An arginine stands on one of the target's strands, a positive charge with two glutamates close by. Beside this charged cluster lies a small hydrophobic patch, bordered by aspartates. The surface belongs to AF_0188, a putative sulfur carrier protein from Archaeoglobus fulgidus, and facing it is a helical minibinder of 78 residues. Nobody has measured binding here; every structure and effect comes from a structure prediction model.

Here is the target: MKQVDCIGLYCPEPVFRARKAMEESEVGEIIEILADDPAAESDIPVLVKKLGQELVEFEKLEDGVLRFVVKIVKEVR

And here is our starting binder: NPPSERDMEFMAAVREQRRLIKLIAVNERQAAKGDREAAARVEELKAELPEAIRELLRRFGGEPKYQAEIERVLRAAQ

The predicted pose of the binder on its target:
């Protein structure tokens, strides 16, 4: 499972990195996105929906870390 | 008063240290659930942490104003 590390980044950088990782992934791949910018709690799910992918898991971890698991279900053109 | 350019460099370096510590914690959690890739990443990240700490101390360790935060980072890295 590919890990996309956005810890320590502020808006809009987590969204840019997450988008790039989803665009580079093939259908059927699962990626893990880690961020600790509070804005990512809403921004990452919005991005996942906008790109037509599936948010499989979301967790709030210790020290303000947000963990998203995304399944790539559609090709990104 | 806004932070100096030196203060901003220090905060960025501390943020990088805390990023590594947070990454280790997440991957340890996933390794405990059986994620072998996470377990391998823990070993890699733990090898990086001592060098990152040495660099933080080299750049900022002689300045009293940063000492309290440096001590917190060192404690968190244990």
């Amino acid at each position: 499972m590919k890990q996309v590390d956005c810890i320590g980044l502020y808006c809009p950088e987590p969204v840019f990195r997450a988008r790039k990782a989803m665009e580079e992934s093939e259908v059927g791949e699962i990626i893990e996105i880690l961020a600790d910018d509070p804005a990512a709690e809403s921004d990452i799910p919005v991005l996942v929906k906008k790109l037509g992918q599936e948010l499989v898991e979301f967790e709030k971890l210790e020290d303000g870390v947000l963990r998203f698991v995304v399944k790539i279900v559609k090709e990104v053109r | 008063n806004p932070p100096s350019e030196r203060d901003m460099e220090f905060m960025a370096a501390v943020r990088e240290q805390r990023r590594l510590i947070k990454l280790i914690a997440v991957n340890e959690r996933q390794a405990a659930k059986g994620d072998r890739e996470a377990a391998a990443r823990v070993e890699e990240l733990k090898a990086e942490l001592p060098e990152a700490i040495r660099e933080l101390l080299r750049r900022f360790g002689g300045e009293p104003k940063y000492q309290a935060e440096i001590e917190r980072v060192l404690r968190a890295a244990q």

The binder's first helix makes most of the contacts. Its Arg19, Lys22 and Arg29 form salt bridges with target Asp5, Asp36 and Glu59, respectively, while its Val26 rests on target Leu34 and Leu61. We compare each design with the best so far, the incumbent, and residues are the binder's unless I assign them to the target.

We begin with Q30H and K46E, and predicted affinity decreases. Gln30 lies against target Arg67, whereas histidine turns to hydrogen-bond with target Glu32. Val26 and Arg29 also lose touch with target Leu61. Position 46 has no lasting contact in either form, so suspicion falls on the histidine.

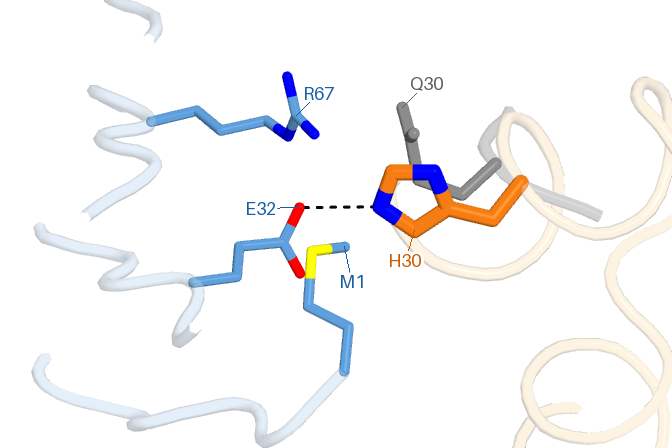
Here is Q30H near target Met1, Glu32 and Arg67, with the old side chain gray, the new one orange and the target's residues blue. Here and below, any dashes link polar atoms that lie close in one sampled model; only those that persist from model to model count as bonds in the text.

With N1S, E28R and K46E, predicted binding is slightly improved. None of these positions steadily touches the target, before or after, so the contacts don't explain the gain. All three replacements go forward in the new incumbent.

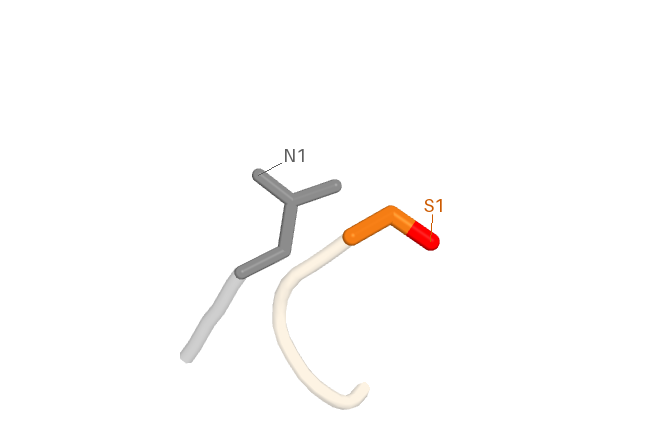
This is N1S, with no target residue close enough to draw.

Next come Q30K, E37A and E46T, and the design is far less likely to bind, by the model. It cannot be placed reliably, so we have only the old contacts to reason from. Lysine would bring a positive charge toward target Arg67, and alanine removes the glutamate that hydrogen-bonds to the backbone of target Met1. Either could contribute, while Glu46 has no steady contact to lose.

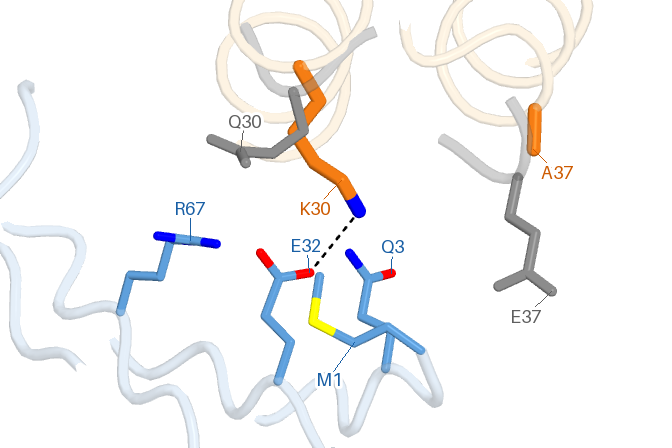
Q30K and E37A appear with target Met1, Gln3, Glu32 and Arg67.

Combining R19M, R29K and R41N is expected to hurt badly. No dependable complex emerges. Three interface arginines go at once: Arg19 and Arg29, paired with target Asp5 and Glu59, and Arg41, which reaches from the second helix to target Gln3 and the Met1 backbone. We can't tell which loss matters most.

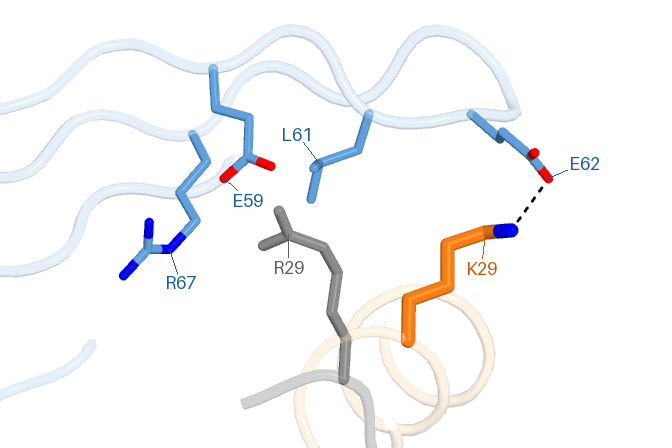
R29K is shown with target Glu59, Leu61 and Arg67.

Now take Q30E alone: predicted affinity increases. Glutamine merely leans on target Arg67, but glutamate, nearly the same shape, forms a salt bridge with it. That pairing apparently outweighs repulsion from target Glu32 and Glu59. Asp35 and Glu37 also gain contacts with target Met1, although Arg29 leaves target Leu61. This becomes the incumbent.

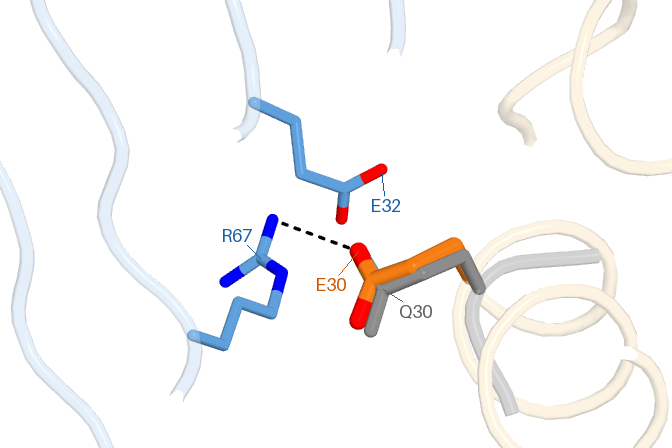
Q30E is drawn beside target Glu32 and Arg67.

With R19Y and V26T, predicted binding is greatly reduced. The model is unsure where the binder sits. Tyrosine cannot reproduce the salt bridge to target Asp5, and threonine would bring a hydroxyl against target Leu34 and Leu61. Both are plausible costs.

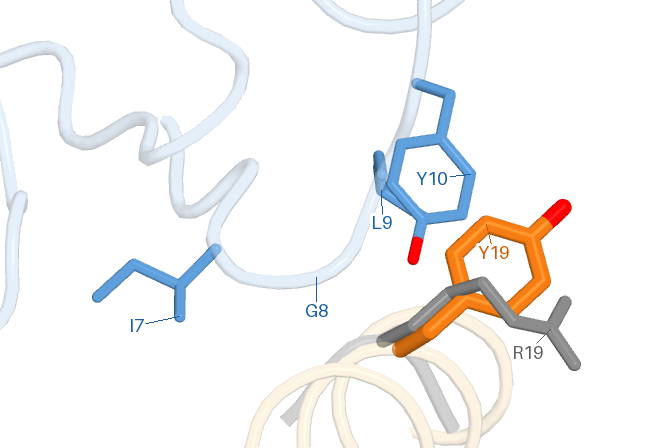
R19Y appears with target Ile7, Gly8, Leu9 and Tyr10, the old binder overlaid on the new pose.

For R19F, N27L and R41H, predicted affinity decreases sharply. Again the placement is uncertain. The original residues make polar links to target Asp5, Gln3 and the Met1 backbone, respectively, and disturbing them together may leave too little to hold the helices in register.

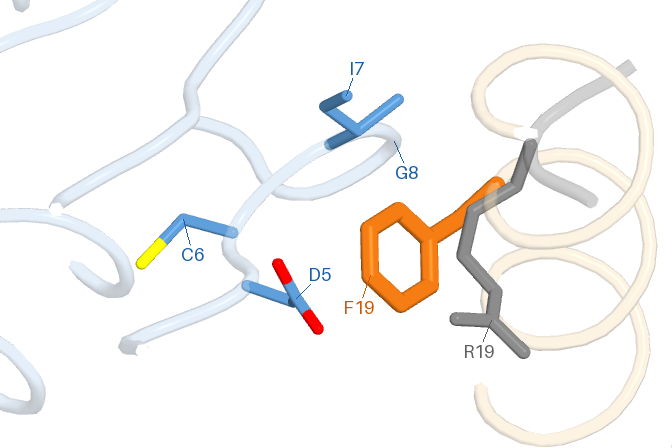
Around R19F we see target Asp5, Cys6, Ile7 and Gly8.

The single replacement E63D leaves predicted binding essentially unchanged. This loop residue shortens, keeps its charge and has no regular partner on the target either way. Lys22 stops packing against the target's own Asp63, at no evident cost. The incumbent stays.

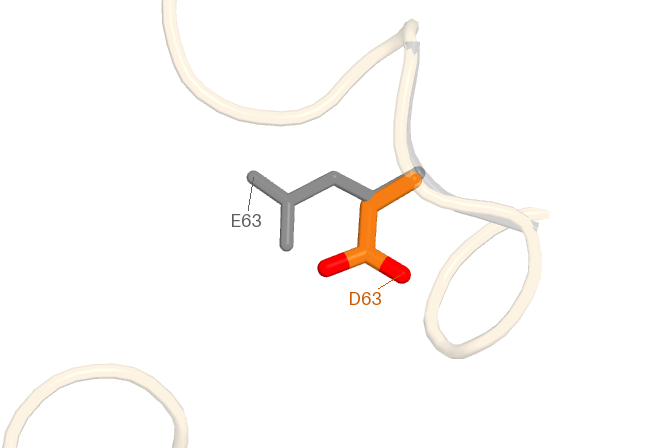
E63D is shown without target residues, none being within range.

D35R makes the design much less likely to bind, by the model. Asp35, in a loop, hydrogen-bonds to the backbone of target Met1. Arginine still touches that residue and gains a salt bridge with target Glu32, but it loses the hydrogen bond and approaches the positive target Arg67. Glu37 and Arg41 also give up contacts with target Met1. A new salt bridge, it seems, need not repay the disruption around it.

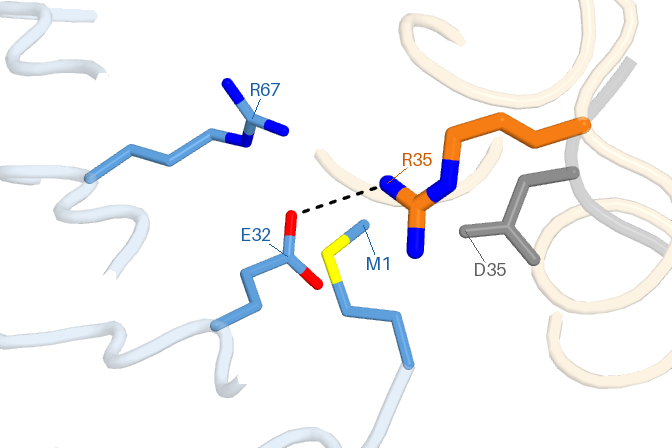
D35R is pictured with target Met1, Glu32 and Arg67.

Together, E30H, E44A and R54E are expected to hurt. Histidine again hydrogen-bonds to target Glu32, now at the expense of the salt bridge to target Arg67. Val26 slips from target Leu61, and Asp35 from target Met1. Positions 44 and 54 make no steady contact, so histidine is the likeliest cause, though it isn't isolated.

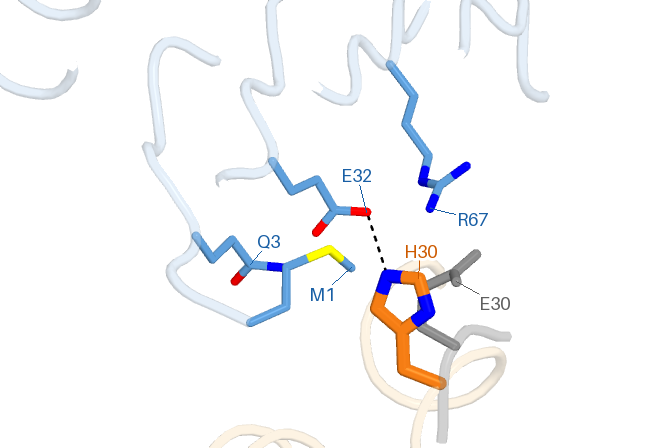
Here is E30H among target Met1, Gln3, Glu32 and Arg67.

When V26M and R41L come together, predicted affinity decreases steeply. There is no trustworthy arrangement to inspect. Methionine may be too long for valine's place on target Leu34 and Leu61, and a leucine side chain cannot supply Arg41's hydrogen bond to target Met1.

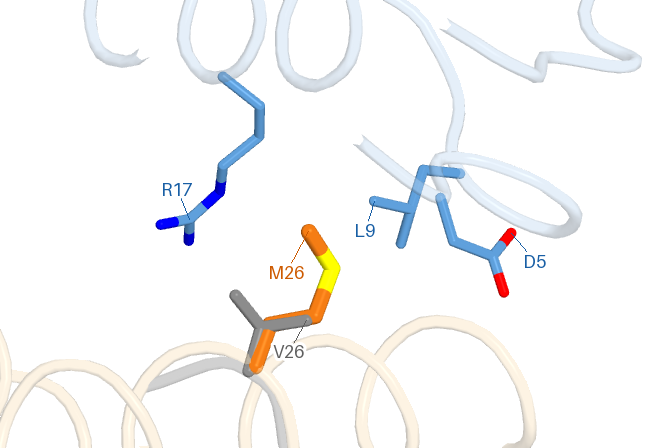
V26M appears with target Asp5, Leu9 and Arg17, the old binder superimposed on the new pose.

What about R19I? Predicted binding is about the same, so we keep the incumbent. The salt bridge to target Asp5 disappears, but isoleucine stays against target Ile7 and reaches target Gly8, while Arg15 gains hydrogen bonds to target Tyr10 and the Gly8 backbone. These contacts may compensate. Losing that salt bridge therefore seems insufficient to explain the earlier collapses involving position 19.

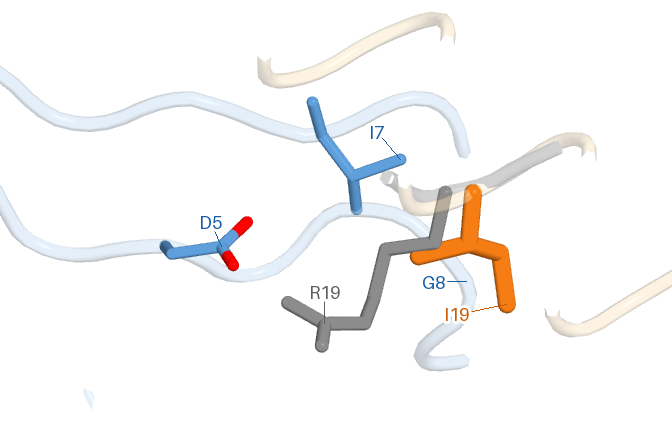
R19I is drawn with target Asp5, Ile7 and Gly8.

K33R is expected to make little difference. Arginine adds a salt bridge to target Glu59 but, like lysine, sits near target Arg67, and Glu37 loses its hydrogen bond to target Met1. Gain and loss perhaps cancel, and Lys33 remains.

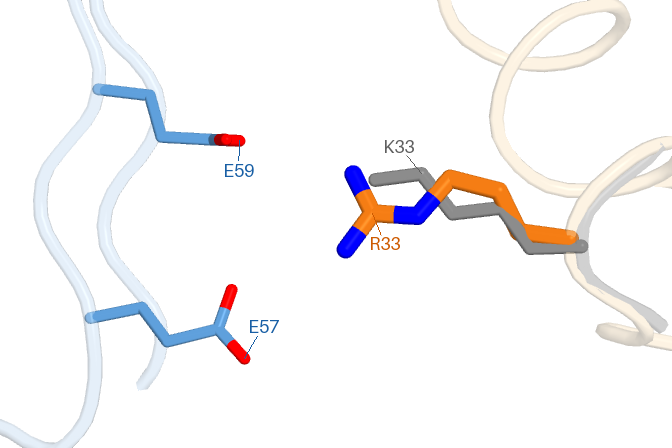
This view shows K33R with target Glu57 and Glu59.

Pair V26L with R41T, and predicted binding is severely reduced. The model finds no convincing fit. Leucine may sit awkwardly on target Leu34 and Leu61, and threonine is probably too short to reach target Met1 and Gln3. Notice that every design so far lacking Arg41 fares very poorly, though always with other replacements alongside.

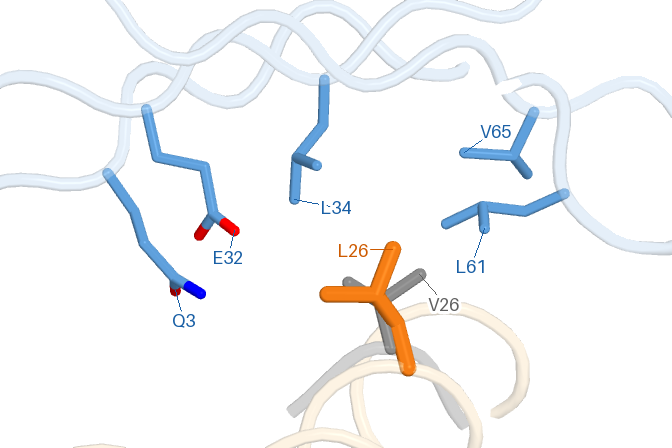
V26L is seen with target Leu34, Leu61 and Val65 among its neighbors.

With S1N, E5R and V26I, predicted affinity holds roughly steady. Positions 1 and 5 have no persistent contact. Isoleucine keeps valine's hold on target Leu34 and Leu61 and adds target Val65, suggesting room for an extra carbon if the side chain stays nonpolar and branches near the backbone. The incumbent stands.

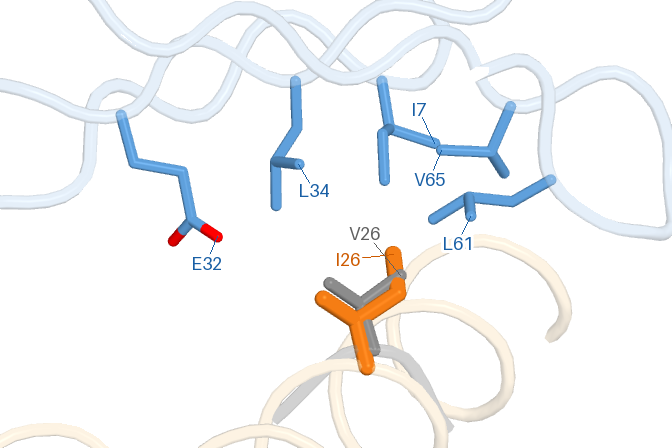
V26I is shown with target Ile7, Glu32, Leu34, Leu61 and Val65.

Given Q17N and E63D, the design is more likely to bind, by the model, and both replacements are kept. Neither position steadily touches the target, and the only contact change is that Lys22 no longer packs against target Asp63. Since E63D alone is neutral, the gain points to Q17N or the combination, but the contacts offer no reason.

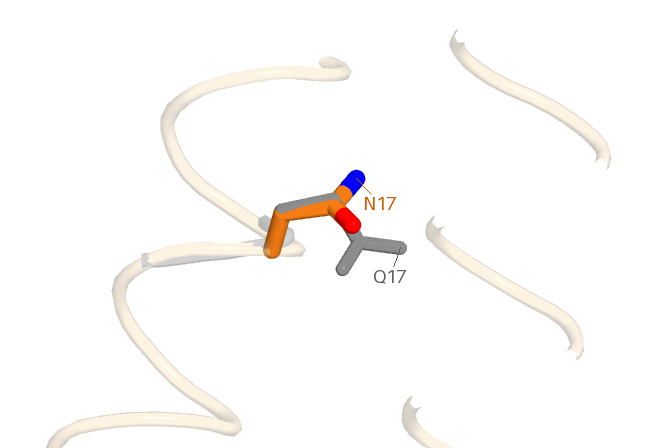
Q17N is pictured with no target residue near enough to include.

That design is the best overall, with predicted binding greatly improved over the start. It carries N1S, Q17N, E28R, Q30E, K46E and E63D.

Here is its sequence: SPPSERDMEFMAAVRENRRLIKLIAVNRREAAKGDREAAARVEELEAELPEAIRELLRRFGGDPKYQAEIERVLRAAQ

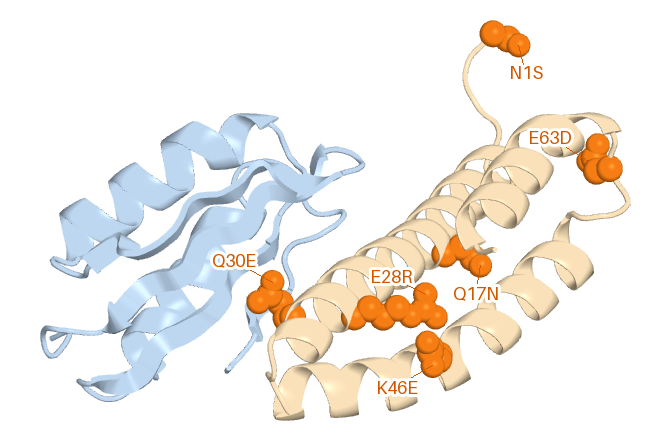
The whole complex has the target in pale blue, the binder in pale orange and the side chains that differ from the start as orange spheres.

So what does this target want? The predictions favor a helix with valine or isoleucine at position 26, over target Leu34 and Leu61, and glutamate at 30 to pair with target Arg67, the clearest single gain. Position 19 accepts either arginine, for target Asp5, or isoleucine, for target Ile7 and Gly8. The favored designs also keep Lys22 and Arg29 opposite target acids, Leu23 for packing and Asn27 bonded to target Gln3, though none is tested alone.

Near the target's amino terminus, the predictions favor keeping Asp35, Glu37 and Arg41, with only Asp35 tested in isolation. They argue against arginine at 35 and, less certainly because the replacements come in groups, against histidine or lysine at 30, methionine or aromatic rings at 19, threonine, methionine or leucine at 26, and giving up Arg41.